Sequence edits to an antibody Fv modelled against a bacterial anti-sigma factor antagonist

Target, a bacterial anti-sigma factor antagonist (residues unprefixed): MEIITREQNSLQIISLKGRLDASTAPQLQTNFEGNIVLGNRFFILNCQGVDYVSSGGLRVLLIMTKKVRALAGGLVLSNLHPFVEDLLTMAGFNKVIPTVASEEEAINLLTKGETK

Starting Fv (heavy chain H: and light chain L:, each numbered sequentially): VH: DVQLQESGPSLVKPSQTLSLTCSVTGDSISREFLSWIRKFPGNRLEYMGFVSPSGSTIYNPSLKSRISITRDTSKNQYYLDLNSVTTEDTATYYCANFLLDYWGQGTLVTVSA VL: DIVLTQSPATLSVTPGNSVSLSCRASQSISNGLHWYQQKSHESPRLLIKYASQSVSGIPSRFSGSGSGTDFTLSINSVETEDFGMYFCQQDYNILLTFGGGTKLEIK

A model of the two together, with the target as the first chain:
């Protein structure tokens, strides 16, 4: 799995390519924890390149969500394939992690409280 | 810290519904997932399914439509109902978190006439 | 369904010796395999996650290796507190499955 991280407006945008499963979940978690140590608390997971999520992948998403919540941060998923979005909805993650159609929408969601 | 405790009858007759409660202390369940697992007398473990914070469920297909996992956030409890039980449903039943890194103590349920 | 086959079913060992427990998956599960210990009258305890990753609070004598279909739990210098059941568990699919277990007992 490829993980590409960039910063925009103090948001960490993590672009994933491949499967989010047991083989790749530790890499994502390590990247996330390193960002937490650096003081980052707002994250976008761009899932345009994600074609599968396993139970192991869901476990990492839950760990990340609970951690950012505990730090008063935020985590948003963007660009989900319809199959992956249906899986997340069926597993009940749609009420735990905000999902939006695009990175732009995710940026707006996470920065909305900082404008005005 | 969070604690999970299973409770319910230890003996159920065949064809009846097995009903168990998982009581949670130390945190609210409103944003939590919960799994049910059982261990048969021969030490075989079976994952039964989970319930999400929204009430959505995913069940083991082997249990088909016999299983129901629900919750009551006002009581901070989860429930397992298993319909039409047989002696093959005799097992120790556990509730556990979604990550399966934290389990209740388990409760033995015997199904016999 | 992903079937996990554990071997041996029973392993007798003298404390101080080292042992290896096997888990084989019916298909590749990458490193989506976890190891649990269950002692008598206790609930399962997570020992190793993702085939080889340590878990906080678990003695370093426990280690895991493997990927794909073949996985090993190693216990270096077994202690009397280590006797009990050991299970592998996969989370590659949404439906989680467990191995049949290996009983570790005193020789």
């Amino acid at each position: 799995m490829e993980i590409i991280t960039r910063e925009q407006n103090s948001l960490q945008i993590i672009s994933l390519k491949g499967r989010l499963d047991a083989s790749t979940a530790p890499q994502l978690q390590t990247n996330f924890e390193g960002n937490i140590v650096l003081g980052n608390r707002f994250f976008i997971l761009n899932c345009q390149g994600v074609d599968y999520v396993s139970s192991g992948g869901l476990r990492v998403l839950l760990i990340m969500t609970k951690k950012v919540r505990a730090l008063a941060g935020g985590l948003v998923l963007s660009n989900l394939h319809p199959f992956v979005e249906d899986l997340l909805t069926m597993a009940g993650f749609n009420k735990v992690i905000p999902t939006v159609a695009s990175e732009e929408e995710a940026i707006n969601l996470l920065t909305k409280g900082e404008t005005k | 810290d969070v604690q999970l405790q299973e409770s319910g009858p230890s003996l159920v007759k065949p064809s009846q519904t097995l009903s168990l409660t998982c009581s949670v202390t130390g945190d609210s369940i409103s944003r939590e997932f919960l799994s049910w697992i059982r261990k048969f007398p021969g030490n075989r473990l079976e994952y039964m399914g989970f319930v999400s914070p929204s009430g959505s469920t995913i069940y083991n297909p082997s249990l088909k439509s016999r299983i129901s996992i629900t919750r009551d956030t006002s009581k901070n409890q989860y429930y397992l109902d298993l319909n039409s039980v047989t002696t093959e449903d005799t097992a120790t039943y556990y509730c556990a978190n979604f990550l399966l890194d934290y389990w209740g103590q388990g409760t033995l349920v015997t199904v016999s006439a | 369904d992903i079937v996990l086959t554990q071997s041996p079913a029973t392993l007798s060992v003298t404390p101080g010796n080292s042992v290896s427990l096997s888990c084989r998956a019916s298909q590749s599960i990458s490193n989506g395999l976890h190891w649990y210990q269950q002692k008598s009258h206790e609930s399962p305890r997570l020992l190793i996650k993702y085939a080889s990753q340590s878990v906080s609070g678990i003695p370093s004598r426990f280690s895991g290796s493997g990927s794909g279909t073949d996985f090993t739990l190693s216990i270096n210098s077994v202690e009397t507190e280590d006797f009990g059941m050991y299970f592998c568990q996969q989370d590659y699919n949404i439906l989680l499955t467990f191995g049949g277990g290996t009983k570790l007992e005193i020789k």

All structures and binding outcomes here were computed, and none was measured.

Trial 1. Our model suggested that L:S30->L together with L:I94->Y hindered recognition of the target. In the starting design, L:S30 in CDR-L1 lay against target S23, and L:I94 in CDR-L3 made a backbone hydrogen bond to S55. The variant could not be placed reliably, so the effect of either larger side chain was unresolved. The starting design remained the parent sequence.

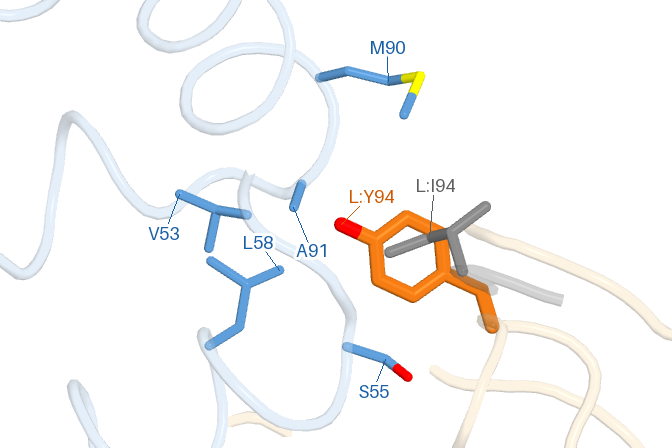
L:I94->Y near target V53, S55, L58, M90 and A91, with the old side chain in gray, the new one in orange and target residues in blue. Here and below, any dashes link polar atoms that lie close in one sampled model; the discussion ignores those that don't recur across predictions.

Trial 2. Variant L:Y92->E showed increased predicted affinity relative to the parent sequence. The CDR-L3 tyrosine had hydrogen bonded to target R19, whereas glutamate formed a salt bridge with R19 and a backbone hydrogen bond to Y52. L:N31 also came to rest against S23. Pairing with the arginine apparently outweighed the cost of bringing a negative charge near D21. The edit was carried forward.

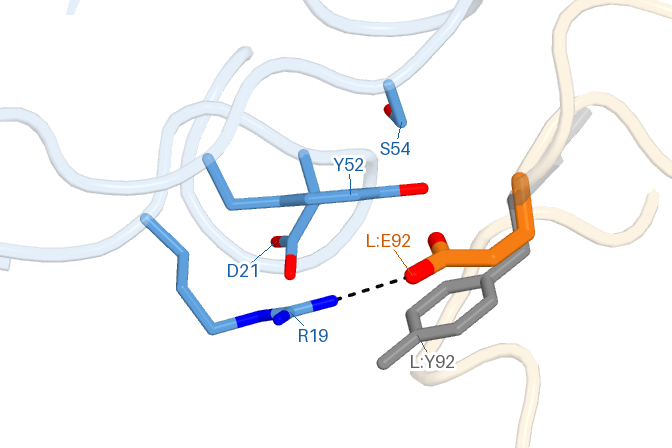
L:Y92->E with target R19, D21, Y52 and S54.

Trial 3. When H:S52->Y was introduced, binding was predicted to weaken greatly. The small CDR-H2 serine had fitted against G92 in a target loop. Glycine lets a partner approach the backbone closely, and an aromatic ring may have lacked room there, although the variant gave no dependable pose in which to check this. Serine was retained.

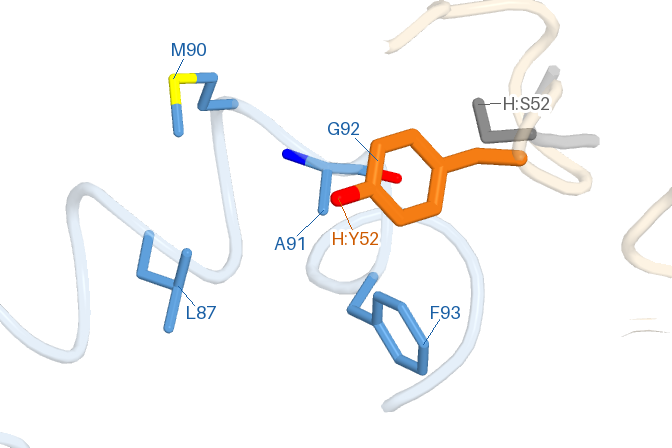
H:S52->Y, overlaid on the parent sequence's pose, with target L87, M90, A91, G92 and F93.

Trial 4. Our model suggested that H:F98->E combined with L:I94->V severely hindered recognition. H:F98 in CDR-H3 had packed against L58, L62 and F93, a hydrophobic patch on the target helices, while L:I94 had bonded to S55 through the backbone. The variant's orientation was uncertain. Burying a carboxylate among nonpolar side chains is usually costly, but the valine may also have contributed. Neither edit was kept.

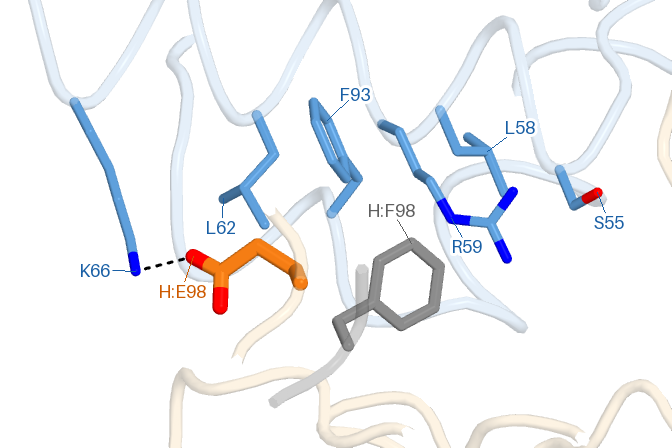
H:F98->E with target S55, L58, R59, L62, K66 and F93.

Trial 5. Variant L:N31->S had higher predicted affinity than the parent sequence. Both asparagine and serine at this CDR-L1 position lay against target S23, so the contacts did not explain the gain. The shorter polar side chain may simply have been easier to accommodate beside the loop. This variant became the parent sequence.

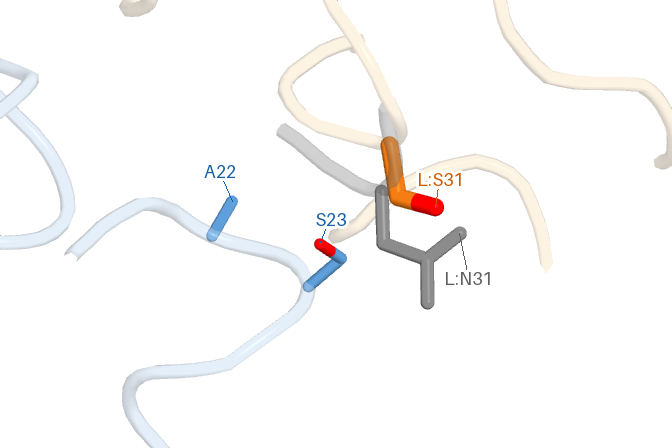
L:N31->S with target A22 and S23.

Trial 6. When H:T57->Y and L:S30->T were introduced, binding was predicted to weaken. H:T57 in CDR-H2 had only grazed target M90, and tyrosine did no more. L:T30 likewise stayed at the fringe of D21 and S23, as serine had. The added bulk thus produced no firm contact, and neighbouring L:S31 lost its packing against S23. The pair was discarded.

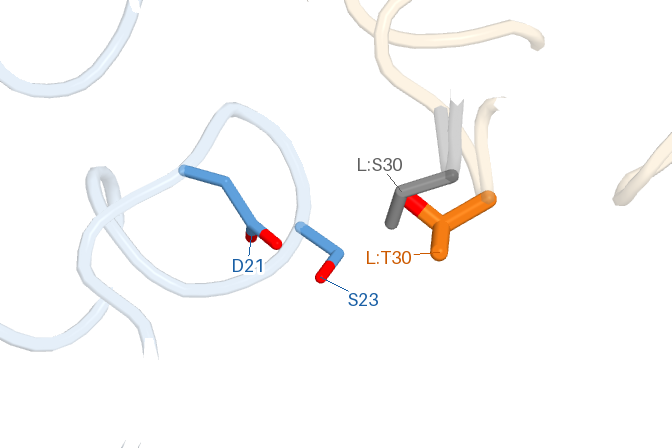
L:S30->T with target D21 and S23.

Trial 7. Our model suggested that L:S30->T alone hindered recognition. Threonine replaced the serine's glancing contacts with packing against S23 and a hydrogen bond to its backbone. L:S31 gained a bond to the A22 backbone, and H:F98 and L:D91 packed against R59. However, L:S31 no longer lay against S23, and L:E92 lost its backbone bond to Y52. These losses may have outweighed the gains, and the parent sequence was unchanged.

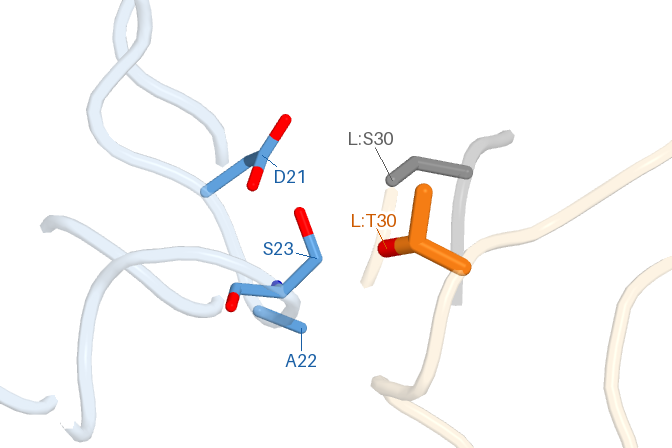
L:S30->T with target D21, A22 and S23.

Trial 8. Variant L:D91->T showed sharply decreased predicted affinity. The CDR-L3 aspartate had made backbone-to-backbone hydrogen bonds with S55 and G56, at the start of a target helix. Threonine kept only the bond to G56, against which it also packed. The L:E92 salt bridge to R19 and the L:N93 backbone bond to S55 disappeared. New hydrogen bonds from L:Y50 and L:E92, and packing of H:F98 against R59, evidently did not compensate. Aspartate, which seemed to help position the surrounding loop, was retained.

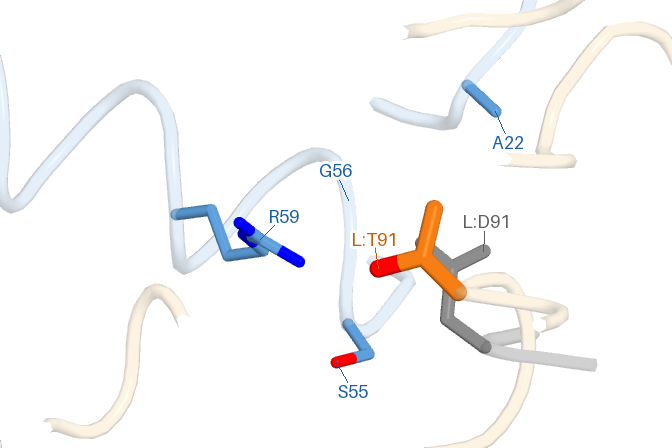
L:D91->T with target A22, S55, G56 and R59.

Trial 9. When L:I94->W was introduced, binding was predicted to become much weaker. Isoleucine had made only light contact with S55, L58, L87 and A91. Tryptophan packed against S54, S55, L58 and A91, and backbone hydrogen bonds appeared between L:Y50 and G56 and between L:D91 and S55. These added contacts did not account for the result, though the large ring might have strained the fit. The edit was dropped.

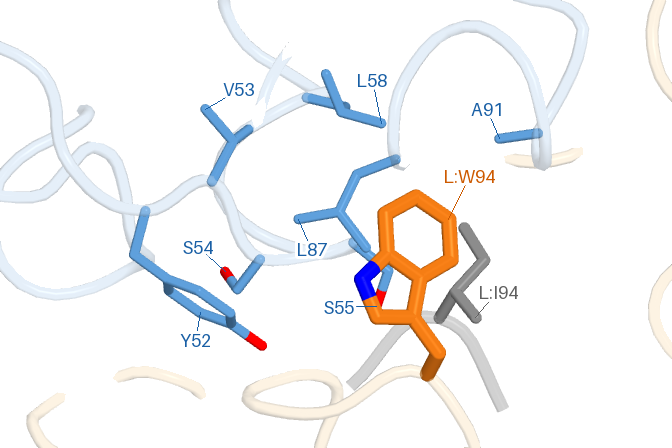
L:I94->W with target Y52, V53, S54, S55, L58, L87 and A91.

Trial 10. Our model suggested that H:S52->G with H:F98->I strongly hindered recognition. Glycine gave up the serine's contact with G92 and made no stable replacement. Isoleucine still packed against F93, as phenylalanine had. The lost contact, a more flexible CDR-H2 or the missing aromatic ring could each have been responsible. Both parental residues were kept.

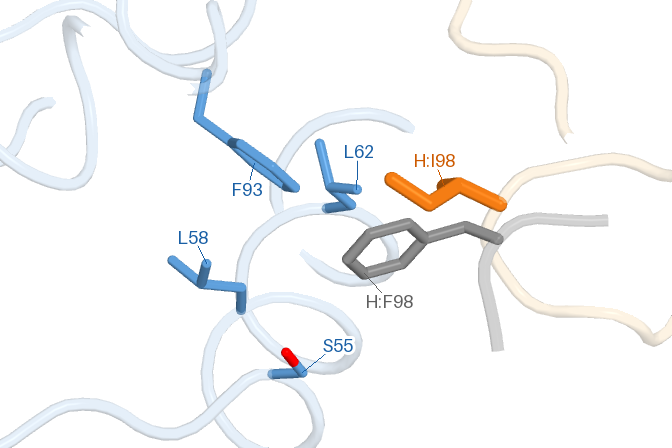
H:F98->I with target S55, L58, L62 and F93.

Trial 11. Variant H:S56->N with H:L99->N showed increased predicted affinity. H:S56 in CDR-H2 had only brushed M90, A91 and G92, whereas the longer asparagine hydrogen bonded to the T89 backbone and packed against A91 and G92. An amide is well suited to such exposed backbone. In CDR-H3, H:N99 kept the leucine's contact with R59 but not that with S55. R59 also gained packing from H:F98 and a salt bridge with L:D91. The edits were not tested separately, and both were carried forward.

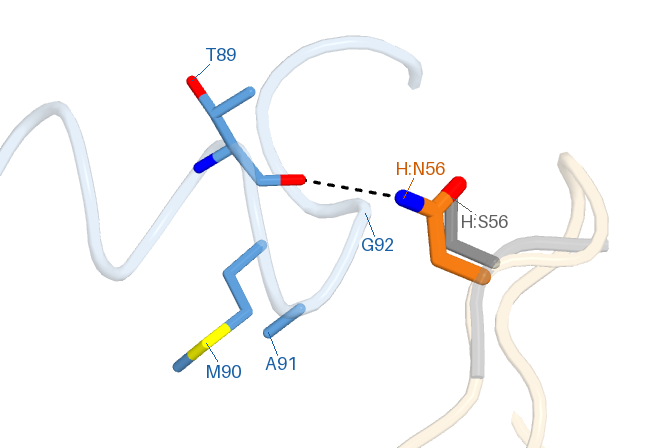
H:S56->N with target T89, M90, A91 and G92.

Trial 12. When H:F50->M and H:S52->T were introduced, binding was predicted to weaken markedly. These CDR-H2 residues had lain against target A91 and G92, respectively, and no trustworthy complex was obtained after the change. Although both edits were chemically conservative, a flexible methionine and a branched threonine may have matched this surface poorly. Neither was adopted.

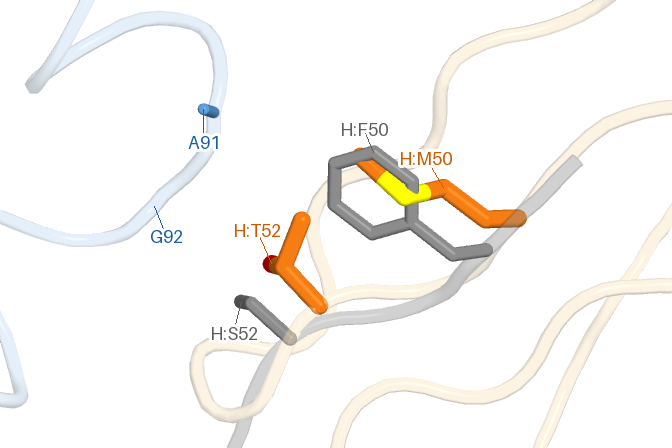
H:S52->T and H:F50->M with target A91 and G92.

Trial 13. Our model suggested that H:F50->W together with H:P53->G greatly hindered recognition. Despite its size, tryptophan only skimmed A91, where phenylalanine had packed. Glycine lost the proline's contact with V96 and presumably loosened CDR-H2. L:S31 also moved off S23. The two edits' shares of the loss could not be separated, and the parent sequence stood.

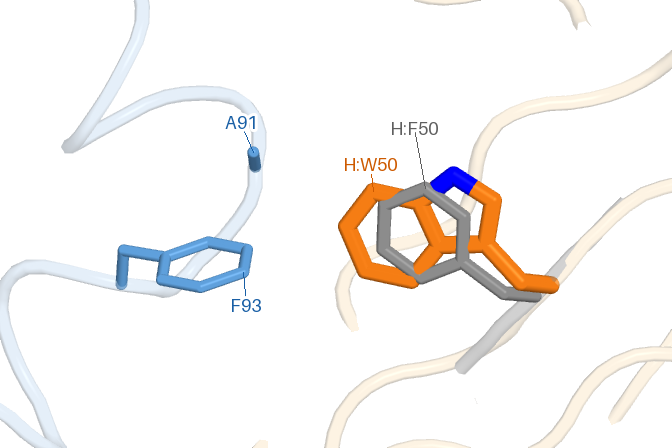
H:F50->W with target A91 and F93.

Trial 14. Variant L:S30->T with L:Q89->E had increased predicted affinity. L:T30 only grazed S23, much as serine had. In CDR-L3, glutamate turned the glutamine's marginal contact with R59 into a salt bridge. H:F98 gained packing against S55 and a backbone hydrogen bond to R59, and H:N56 bonded to the M90 backbone. Because L:S30->T alone had been unfavorable in trial 7, the new charge pair was the likelier cause, although the parent sequence had since changed and L:Q89->E was not isolated. Both edits were carried forward.

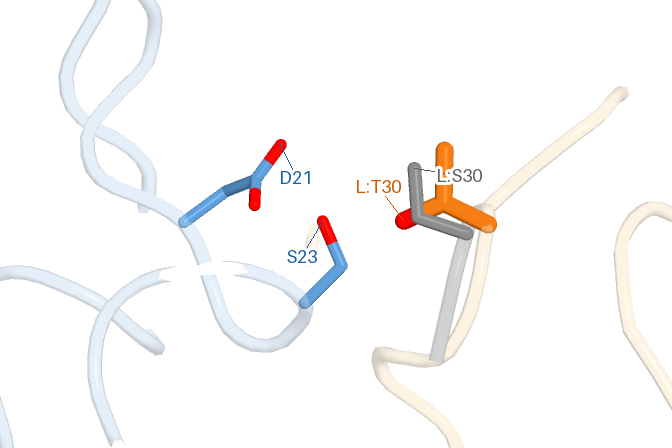
L:S30->T with target D21 and S23.

Trial 15. When L:T30->I and L:D91->E were introduced, binding was predicted to weaken. Isoleucine packed against S23, which threonine had only brushed. Glutamate preserved the aspartate's salt bridge to R59 and its backbone bonds to S54 and G56, but lost both hydrogen bonding and packing with S55. H:F98 also lost its S55 contact and its backbone bond to R59. The longer acid may have disturbed this network, though an effect of the isoleucine could not be excluded. The pair was discarded.

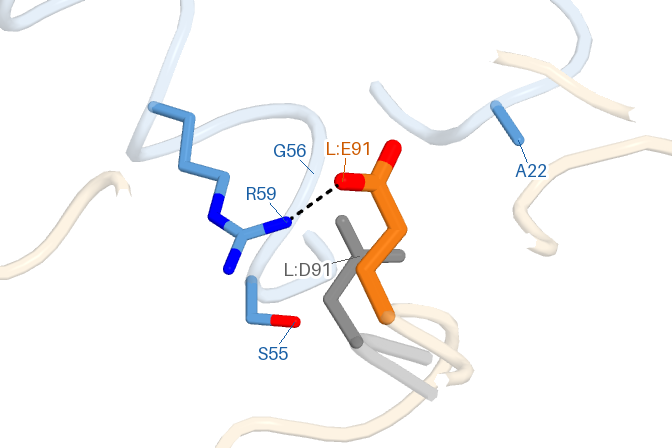
L:D91->E with target A22, S55, G56 and R59.

Trial 16. Our model suggested that H:F33->Y with L:D91->Y severely hindered recognition. H:F33 in CDR-H1 had packed against L62, G92, F93 and V96, while L:D91 had engaged S54, S55, G56 and R59. The variant had no well-defined binding mode. Plausible causes included a hydroxyl in a largely nonpolar site and a bulky neutral ring in place of the acid. Neither edit was kept.

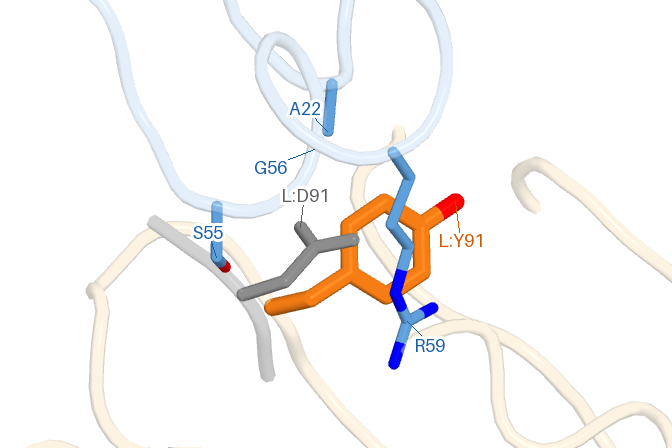
L:D91->Y with target A22, S55, G56 and R59.

Trial 17. Variant L:N93->A showed increased predicted affinity relative to the parent sequence. The backbone hydrogen bond from this CDR-L3 position to S55 survived, as it did not require the asparagine side chain. New packing appeared between L:E92 and D21, L:I94 and S54, and L:T30 and S23. Trimming the side chain perhaps let the light-chain loops settle closer. The edit was carried forward.

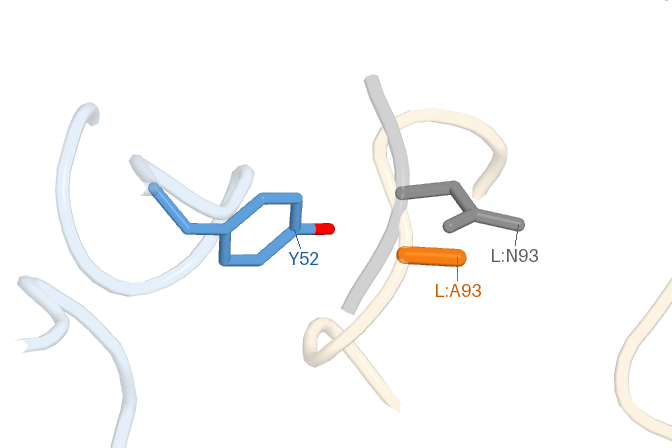
L:N93->A with target Y52.

Trial 18. When H:R31->M was introduced, binding was predicted to stay about the same. The CDR-H1 arginine had sat near the like charge of target R69. Methionine removed that pairing and packed against K66, R69 and V96. These seemingly favorable changes brought no clear gain, possibly because the repulsion had been weak. Arginine was retained.

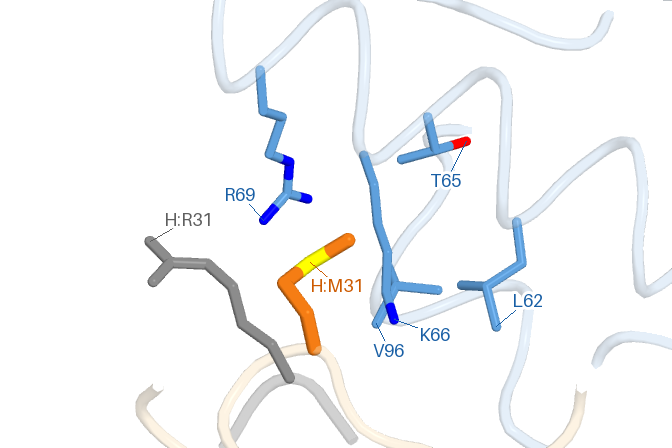
H:R31->M with target L62, T65, K66, R69 and V96.

The best design came from trial 17 and carried H:S56->N, H:L99->N, L:S30->T, L:N31->S, L:Q89->E, L:Y92->E and L:N93->A. Its interface was modelled with confidence, and it was predicted to bind far better than the starting design.

Final Fv: VH: DVQLQESGPSLVKPSQTLSLTCSVTGDSISREFLSWIRKFPGNRLEYMGFVSPSGNTIYNPSLKSRISITRDTSKNQYYLDLNSVTTEDTATYYCANFNLDYWGQGTLVTVSA VL: DIVLTQSPATLSVTPGNSVSLSCRASQSITSGLHWYQQKSHESPRLLIKYASQSVSGIPSRFSGSGSGTDFTLSINSVETEDFGMYFCEQDEAILLTFGGGTKLEIK

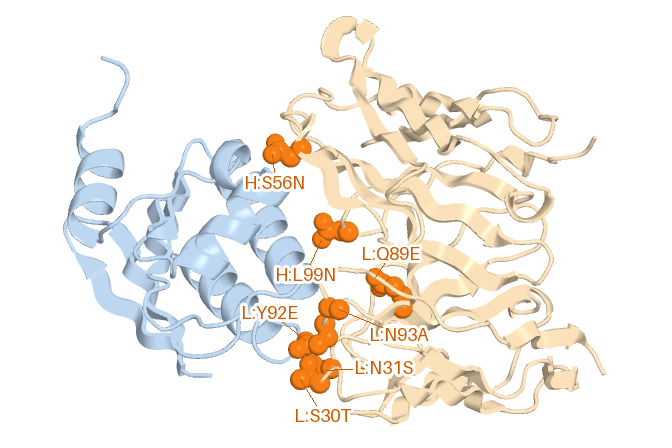
The final complex, with the target in pale blue, the binder in pale orange and side chains that differ from the start as orange spheres.

Against this target, the predictions favored acidic light-chain residues facing the arginines: L:E92 at R19, and L:E89 and L:D91 at R59. Aspartate fared best of the residues tried at L:91, where it joined L:A93 and L:I94 in backbone hydrogen bonding around S54, S55 and G56. Small side chains were preferred at L:31 and L:93.

On the heavy chain, the favored designs kept H:F33 and H:F98 against the hydrophobic surface formed by L58, L62, F93 and V96. They placed H:F50 and H:I58 against A91, H:P53 against V96 and a serine at H:52. They also carried H:N56 at the T89 and M90 backbone and H:N99 beside R59, although these asparagines were only tested as a pair.

The predictions argued most directly against tyrosine at H:52, threonine at L:91 and tryptophan at L:94. Combinations that replaced H:F33, H:F50, H:P53 or H:F98 were also strongly disfavored, with individual responsibility unresolved. Overall, they favored complementary charges and compact side chains around an intact aromatic core, and extra contact from a larger residue was not enough on its own.